Client: Which surface does this nanobody cover on its target, an Enterococcus MqsR family toxin from a type II toxin-antitoxin system?

Target sequence: MVNAKPIDKKKIVKTFLVQLKTEVRAGNFRVIKRKSESRDYLREFGWTPSNFFDFLCENLTYEDWLNGPVNDLNGTPGNIWEFGKHINGIEFYIKIKEYSGVKCLSFHEARKPCVYHLKGK

Starting nanobody: QVQLVQSGGGLVQAGGSLRLSCAASVRVFFLESVGWYRQAPGKQRELVADIKLFGKINYADSGKGRFTISRDNAKNTVYLQMNRLKPEDTAVYYCHALRGFRGTTEAWGQGTQVTVSS

The predicted pose of the binder on its target:
Amino acid sequence: MVNAKPIDKKKIVKTFLVQLKTEVRAGNFRVIKRKSESRDYLREFGWTPSNFFDFLCENLTYEDWLNGPVNDLNGTPGNIWEFGKHINGIEFYIKIKEYSGVKCLSFHEARKPCVYHLKGK
Amino acid sequence: QVQLVQSGGGLVQAGGSLRLSCAASVRVFFLESVGWYRQAPGKQRELVADIKLFGKINYADSGKGRFTISRDNAKNTVYLQMNRLKPEDTAVYYCHALRGFRGTTEAWGQGTQVTVSS
Repeated sequence: MVNAKPIDKKKIVKTFLVQLKTEVRAGNFRVIKRKSESRDYLREFGWTPSNFFDFLCENLTYEDWLNGPVNDLNGTPGNIWEFGKHINGIEFYIKIKEYSGVKCLSFHEARKPCVYHLKGK
Repeated sequence: QVQLVQSGGGLVQAGGSLRLSCAASVRVFFLESVGWYRQAPGKQRELVADIKLFGKINYADSGKGRFTISRDNAKNTVYLQMNRLKPEDTAVYYCHALRGFRGTTEAWGQGTQVTVSS
């Protein structure tokens, strides 16, 4: 059961980041391409989906957390996690679905400034 | 495939300054590494400076304190500002880039001669 208490959020995010590494090492990942995205940032970086998830495992910390876990709005099982990350001066928005592995649902330049609720904590 | 087109360089008196430019065919902030190497006659090509992912900058000791690397994301250009030039800075300078995760793709610029007269 996910604990939503404010004081436990850091531990909840850290636990997810450990699970992310576990799923990636097991090969349980994919990137979902959406027609609404005009730019393919994995292509721009020259990254495969595996490279992207390796990048996340190596570089995401709990301070990058924006939101989650929350239910998928489409009603399907699993948890949605949102992160932000500055890469070479560009702020990126990252949406991951956790359900029997990990799926990247979004990776693009943030459309509005991200709010990092755990930064400095 | 990354293409790198260099400009700048030339002849300058000792103590002078030059600015080298390198325009990339992709946005420079998508590069794993971008920077400058140089090769003097009879010597091995050596790093001068580079910028890694997340903006970490490395300078070779020979130019530290005199050379400044920077990038302009809007112009897709990397610069090497070289101040207080010495005759031993004479070399062909090459722009260099790595793309792809952990630098799987490598590109070099065409080279530009820098000559520092005493």

Consultant: It covers a helical face bearing Phe45 and Phe55, the loop residue Trp47, and the neighbouring strands and loop from Lys85 to Ile90. Numbering is sequential along each chain, with no antibody scheme. All structures and outcomes here are computed, and no affinity measurement supports them. Each mutant alters the reference, meaning the best nanobody so far.

Client: What happens with Gly55→Asn in CDR2 and Phe101→Met in CDR3?

Consultant: Gly55 grazes target Asn88, while Phe101 rests against target Trp47, Asn51, Asp54 and Phe55. The modelled interaction gets weaker. The mutant has no reliable placement, so contacts cannot assign the loss to either substitution.

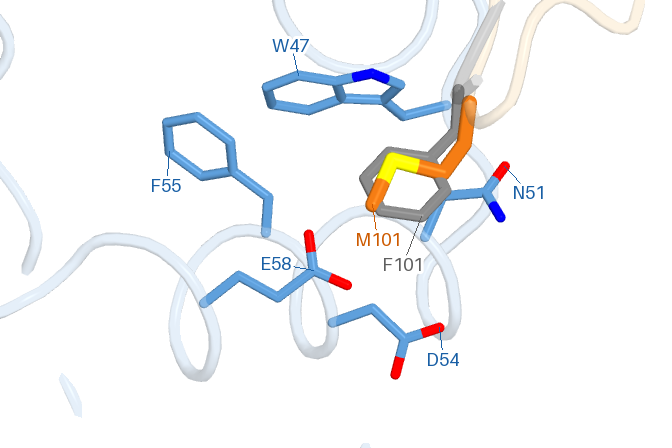
Phe101→Met beside target Trp47, Asn51, Asp54 and Phe55, with the old side chain gray, the new one orange and the target blue. The close-ups each come from a single predicted structure, whose polar contacts are dashed; the description keeps to bonds found in a majority of the models.

Client: And Phe54→Tyr, in CDR2?

Consultant: Phe54 lies against target Phe55, Asn59, Lys85 and Ile87, and its backbone hydrogen-bonds to Asn88. Predicted affinity is lower. The pose is uncertain, but the added hydroxyl may lack room or a polar partner.

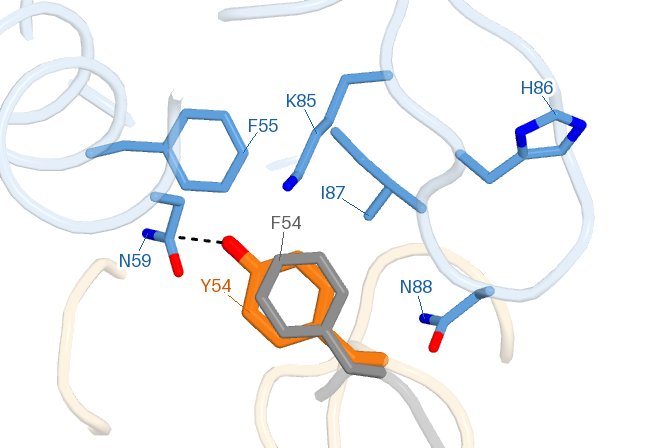
Phe54→Tyr near target Phe55, Asn59, Lys85 and Ile87.

Client: How about Leu53→Phe in CDR2 with Gly100→Ser in CDR3?

Consultant: Leu53 touches target Ile87, and Gly100 makes a backbone-to-backbone hydrogen bond with target Phe45. This is a large predicted loss, with no dependable pose. A side chain at 100 might obstruct that close approach, though either substitution could be responsible.

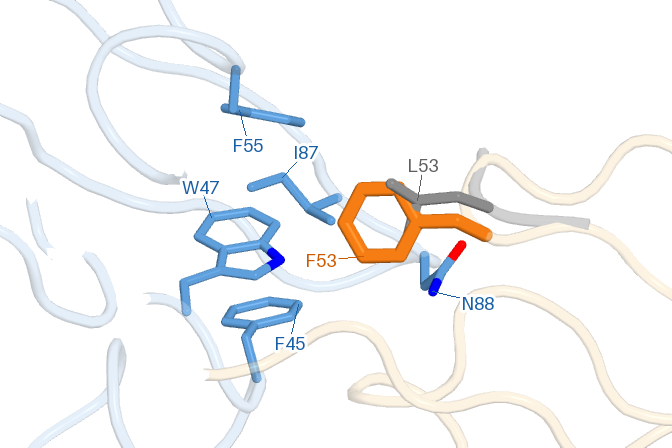
Leu53→Phe overlaid on the reference pose, near target Phe45, Trp47 and Ile87.

Client: What about Phe29→Ile in CDR1 with Gly55→Asp?

Consultant: Phe29 contacts target Ile90 and bonds through its backbone to Asn88, which Gly55 only brushes. The mutant comes out ahead in the prediction and becomes the reference. Ile29 keeps both interactions, while Asp55 meets target Asn88 and hydrogen-bonds to the Gly89 backbone. Binder Leu31 gains a backbone bond to Asn88, although Leu53 loses Ile87. A better grip on this target loop may explain the gain, but neither substitution is isolated.

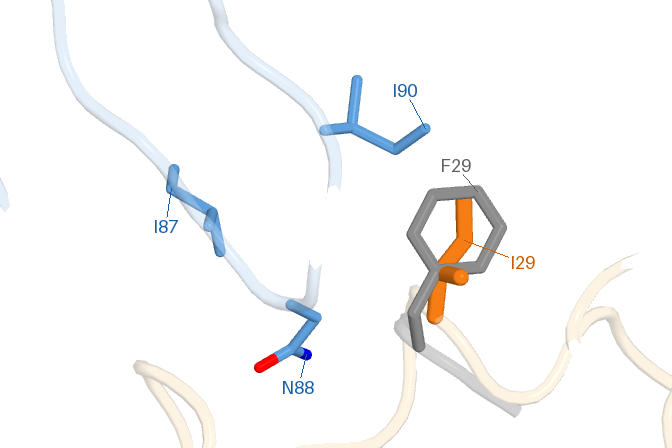
Phe29→Ile beside target Ile87, Asn88 and Ile90.

Client: What do Ile29→Ser and, in CDR3, Arg99→Lys do?

Consultant: Ile29 holds target Asn88 and Ile90, and Arg99 hydrogen-bonds to the backbone of target Arg43 and Glu44. Predicted binding is essentially unchanged, so the reference stays. Ser29 retains its partners, while Lys99 only skims target Glu44, Phe45 and Gly46. Binder Phe30 picks up Ile90 and Asp55 loosens from Asn88. The arginine's bonds appear dispensable in this pairing.

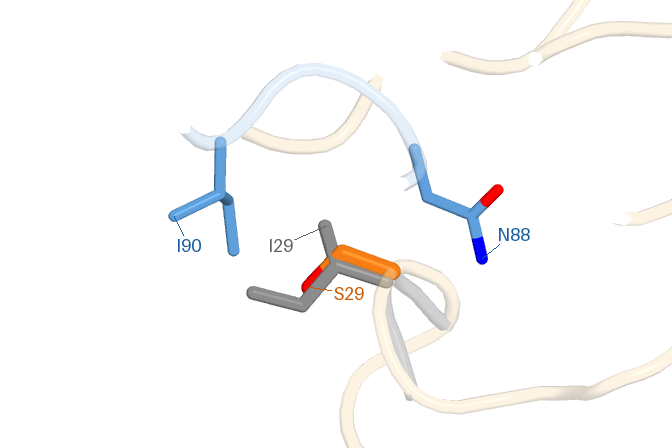
Ile29→Ser beside target Asn88 and Ile90.

Client: And Gly100→Ile with Phe101→Gln?

Consultant: Gly100 bonds to the backbone of target Phe45, and Phe101 covers the patch around target Trp47 and Phe55. Predicted affinity is much lower, and no trustworthy pose emerges. Crowding at 100 and loss of the ring at 101 are both plausible causes.

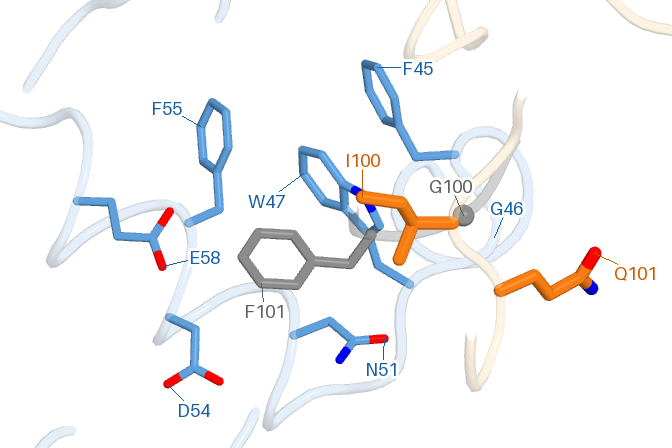
Gly100→Ile and Phe101→Gln overlaid on the reference pose, near target Phe45, Trp47 and Phe55.

Client: What about Phe101→Tyr?

Consultant: The original ring sits against target Trp47, Asn51, Asp54 and Phe55. The mutant comes out level in the prediction and is not kept. Tyr101 preserves those contacts and adds a hydrogen bond to target Glu58. That bond may only repay the cost of taking the polar groups out of water.

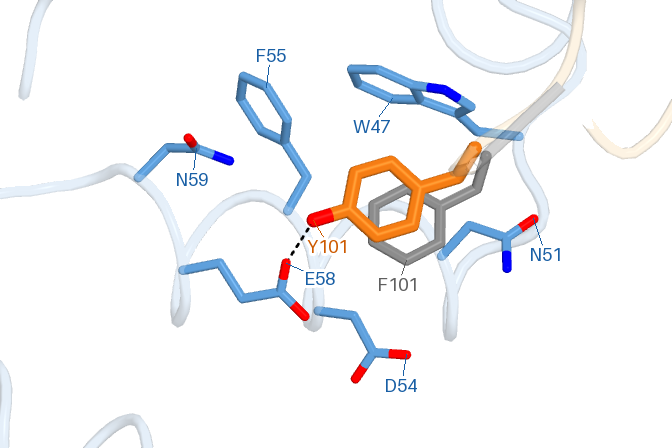
Phe101→Tyr among target Trp47, Asn51, Asp54, Phe55 and Glu58.

Client: How does Leu53→Pro fare with Phe101→Leu?

Consultant: Leu53 has only glancing contact with target Phe55, Ile87 and Asn88, while Phe101 occupies the Trp47 patch. The modelled interaction gets much weaker. Leu101 keeps only target Asn51, and Pro53 just brushes Asn88. Binder Phe54 also loses Ile87, and Asp55 slips from Asn88. Leucine probably underfills the patch, and proline may distort CDR2.

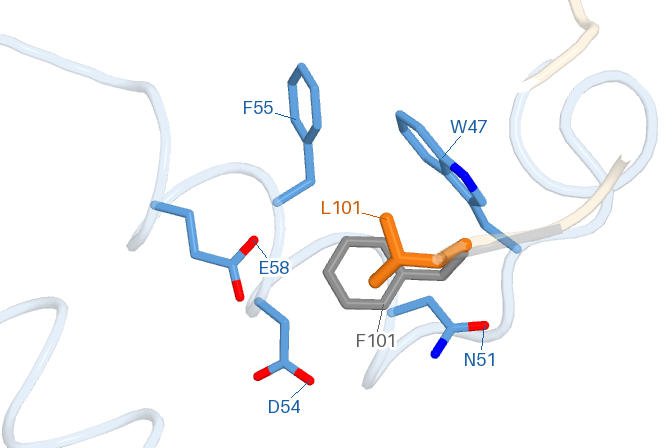
Phe101→Leu near target Trp47, Asn51, Asp54 and Phe55.

Client: And Phe30→Tyr in CDR1 with Asp55→Phe?

Consultant: Phe30 leans on target Tyr41, Glu44 and Phe45, while Asp55 touches target Asn88 and bonds to the Gly89 backbone. Predicted binding is reduced. Tyr30 keeps its neighbours and adds a hydrogen bond to target Arg39. The binder's new Phe55 touches Asn88 and Gly89 but cannot make aspartate's side-chain bond, which may matter, though the pair leaves the cause open.

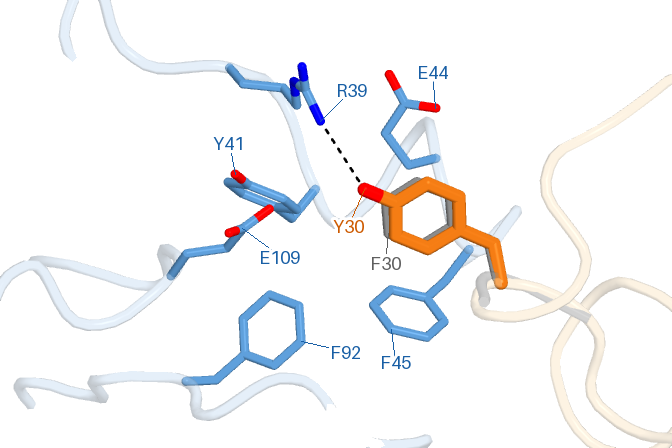
Phe30→Tyr beside target Arg39, Tyr41, Glu44 and Phe45.

Client: What does Arg99→Trp do?

Consultant: Arg99 reaches the backbone of target Arg43 and Glu44 with hydrogen bonds. The result is a predicted gain, and Trp99 joins the reference. It keeps a bond to the Glu44 backbone and lies against target Glu44, Phe45 and Gly46. The indole likely suits this stretch because it offers both a broad face and a hydrogen-bond donor.

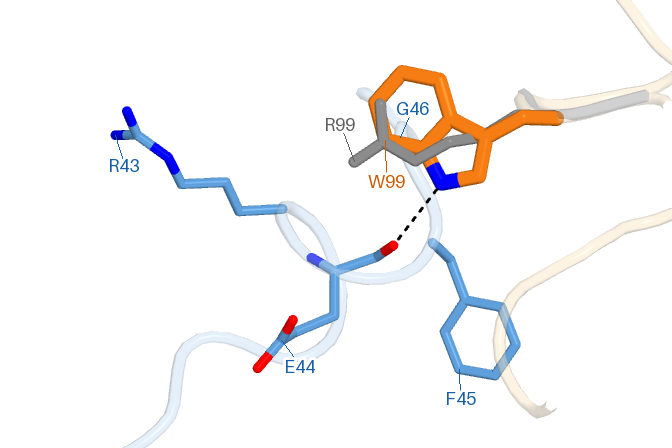
Arg99→Trp beside target Arg43, Glu44, Phe45 and Gly46.

Client: And Leu53→Ile?

Consultant: In this reference, Leu53 touches target Phe55. Predicted affinity is about the same, so leucine stays. Ile53 contacts target Ile87 instead, apparently trading one hydrophobic partner for another.

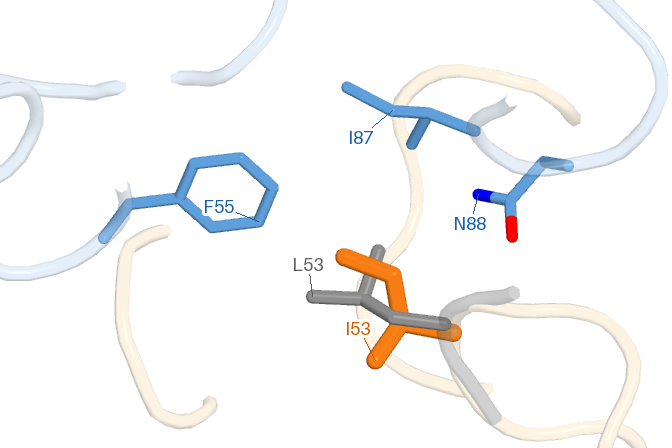
Leu53→Ile near target Phe55, Ile87 and Asn88.

Client: What about Leu53→Tyr with Trp99→Leu?

Consultant: Leu53 meets target Phe55, and Trp99 spans target Glu44 to Gly46. This mutant comes out behind in the prediction. Tyr53 reaches target Phe45, Trp47 and Phe55 and hydrogen-bonds to Trp47, while binder Phe101 loses Trp47 and gains Glu58. Leu99 retains only Phe45. Losing the indole could be costly, and so could competition between the binder's rings for Trp47.

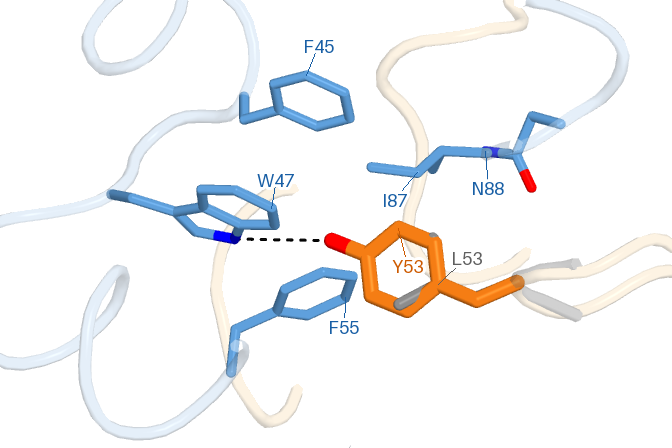
Leu53→Tyr near target Phe45, Trp47 and Phe55.

Client: How about Glu32→Gln in CDR1 with Phe54→Leu?

Consultant: Glu32 has no lasting contact, while Phe54 lies against target Phe55, Asn59 and Lys85 through Ile87. The modelled interaction holds roughly steady, and neither substitution is kept. Leu54 retains those neighbours except His86, along with the backbone bond to Asn88. Gln32 grazes target Trp47, and binder Leu53 gains Trp47 and Ile87. Position 54 seems able to manage without a ring.

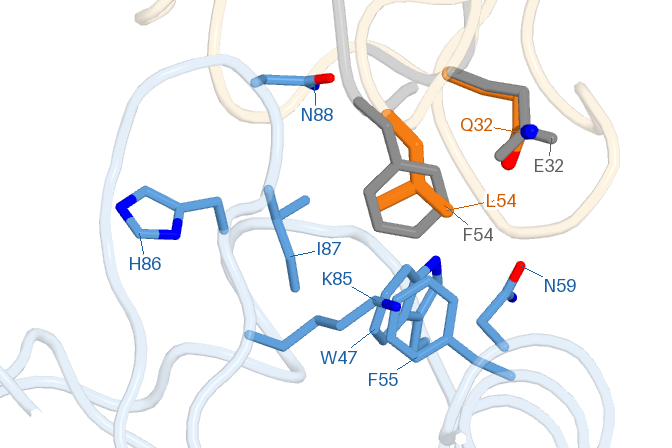
Phe54→Leu and Glu32→Gln near target Trp47, Phe55, Asn59 and Ile87.

Client: And Leu53→Phe by itself?

Consultant: Leu53's partner is still target Phe55. Predicted binding is effectively unchanged, and the reference stands. Phe53 spreads across target Phe45, Trp47, Phe55, Ile87 and Asn88, so wider contact need not pay. This tolerance points toward Gly100→Ser as the trouble in their earlier pairing, although the background differs.

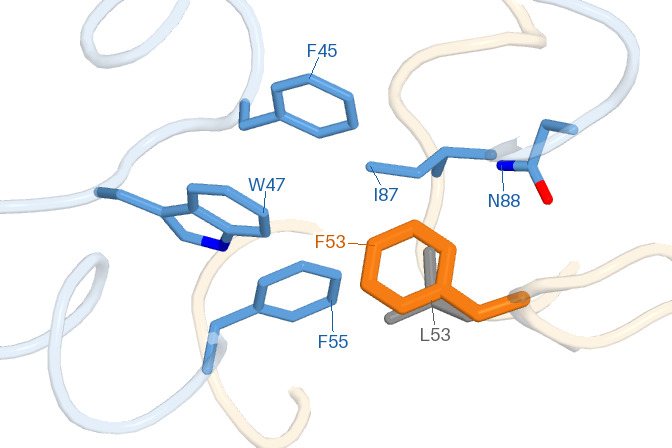
Leu53→Phe among target Phe45, Trp47, Phe55, Ile87 and Asn88.

Client: What happens with Phe101→Asn?

Consultant: Phe101 bridges target Trp47, Asn51, Asp54 and Phe55. The predicted loss is large. Asn101 touches only Asn51, and binder framework Asn73 loses its bond to the target Asn88 backbone. This lone substitution suggests that a small polar group cannot replace the ring's broad contact.

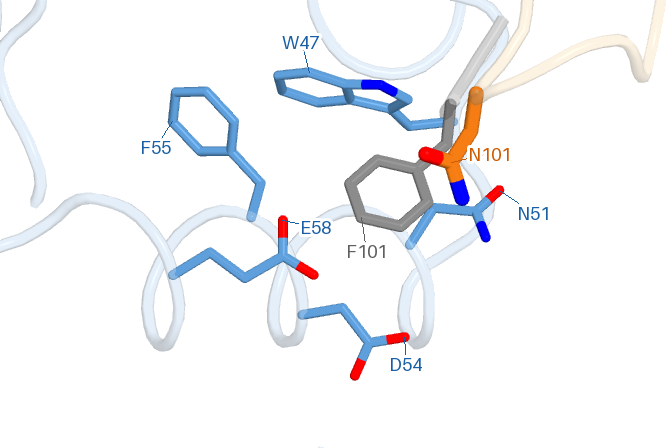
Phe101→Asn near target Trp47, Asn51, Asp54 and Phe55.

Client: And Ile29→Tyr with Phe54→Thr?

Consultant: Ile29 touches target Ile90, Phe54 reaches from target Phe55 to Ile87, and both backbones bond to Asn88. The mutant comes out far behind in the prediction. Tyr29 only skims target Glu44, Phe45 and Asn88, while Thr54 keeps Phe55, Asn59 and Lys85 but loses His86 and Ile87. Both backbone bonds disappear, though binder Asp55 gains one to the Gly89 backbone. Either substitution could be loosening the hold on this loop.

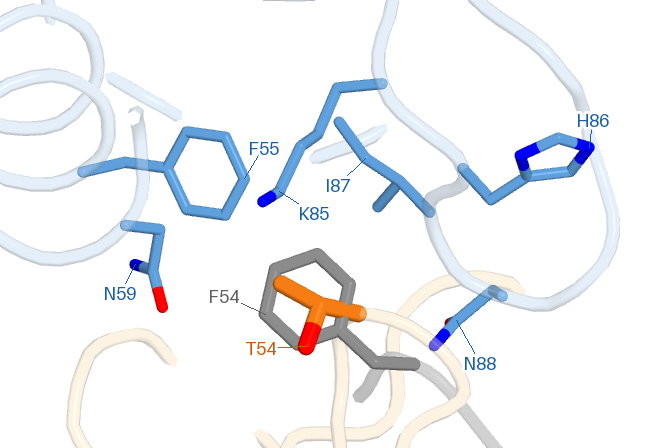
Phe54→Thr near target Phe55, Asn59, Lys85 and Ile87.

Client: What about Phe54→Tyr with Phe101→Leu?

Consultant: Both rings touch target Phe55, with Phe54 extending to Ile87 and Phe101 to Trp47. Predicted binding is sharply reduced. No pose is reliable enough to read, but the result fits the earlier predicted losses involving each substitution.

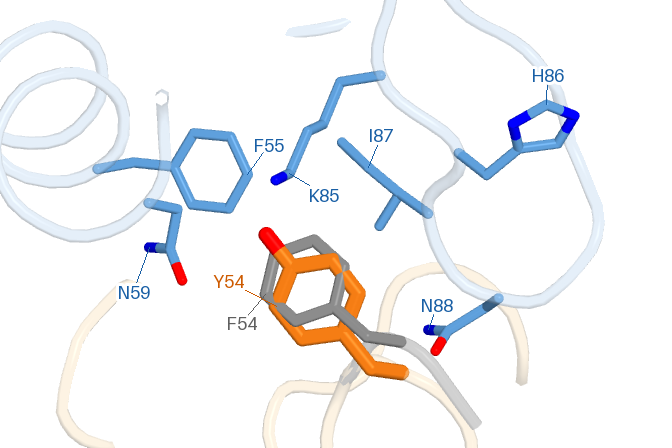
Phe54→Tyr beside target Phe55, Lys85, His86 and Ile87.

Client: And Phe54→Asn with Gly100→Asn?

Consultant: Phe54 sits by target Phe55 and Ile87, and Gly100 pairs with the target Phe45 backbone. The modelled interaction gets far weaker, with the placement unresolved. A polar group among hydrophobic neighbours at 54, or crowding at 100, could account for it.

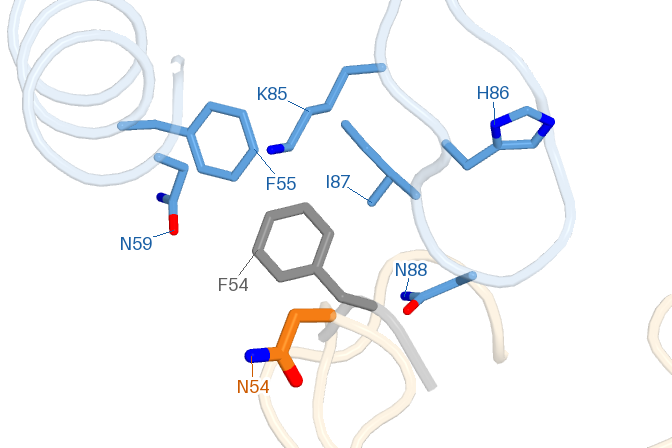
Phe54→Asn overlaid on the reference pose, near target Phe55, Asn59 and Ile87.

Client: How does Leu53→Ile fare with Phe54→Leu?

Consultant: Leu53 touches target Phe55, as does Phe54, which also meets Asn59 and Lys85 through Ile87 and bonds to Asn88. Predicted affinity is higher, and this becomes the reference. Ile53 contacts target Phe45, Trp47 and Ile87. Leu54 keeps Phe55, Asn59, Lys85 and Ile87, without His86 or the backbone bond. Neither substitution brought a predicted gain in its earlier mutant, so the smaller residue at 54 may let Ile53 settle more fully.

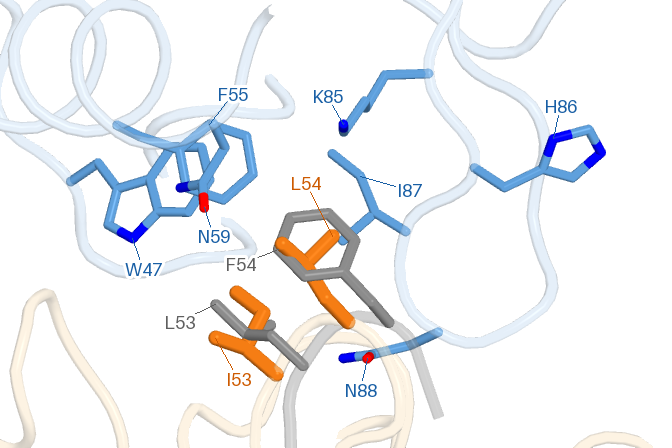
Leu53→Ile and Phe54→Leu among target Trp47, Phe55, Asn59 and Ile87.

Client: Which design is best overall?

Consultant: That one, carrying Phe29→Ile, Leu53→Ile, Phe54→Leu, Gly55→Asp and Arg99→Trp. Its predicted binding is greatly improved over the start, and its modelled interface is confident.

Final nanobody: QVQLVQSGGGLVQAGGSLRLSCAASVRVIFLESVGWYRQAPGKQRELVADIKILDKINYADSGKGRFTISRDNAKNTVYLQMNRLKPEDTAVYYCHALWGFRGTTEAWGQGTQVTVSS

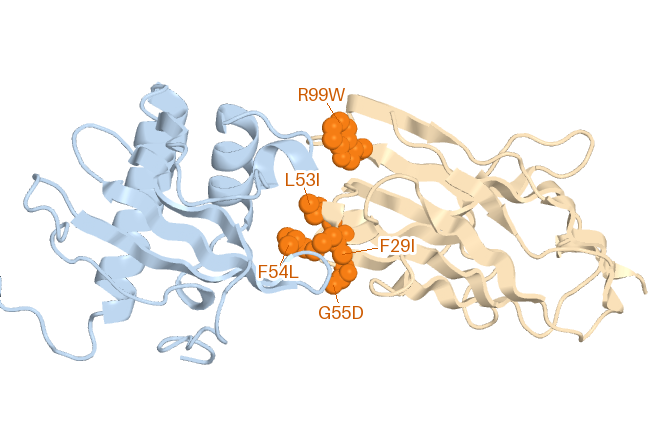
The final complex, with the target pale blue, the binder pale orange and side chains differing from the start as orange spheres.

Client: So what does this target want from a binder?

Consultant: In CDR3, the predictions favor tryptophan at 99 against target Glu44 to Gly46, glycine at 100 beside the Phe45 backbone, and phenylalanine or tyrosine at 101 over Trp47 and Phe55. In CDR2, they favor isoleucine and leucine together at 53 and 54, around target Ile87. Target Asn88 gathers hydrogen bonds from the backbones of binder Ile29 and Leu31 and from framework Arg71 and Asn73, with Asp55 alongside, though Ile29 and Asp55 earn their credit only jointly. Binder Phe30 stays against target Tyr41, Glu44 and Phe45, and Arg102 forms a salt bridge with Glu58, but neither is tested alone.

The predictions argue against losing the ring at 101 and against tyrosine at 54. Small polar residues at 54 and any side chain at 100 also look unfavorable, though that evidence comes only from paired substitutions.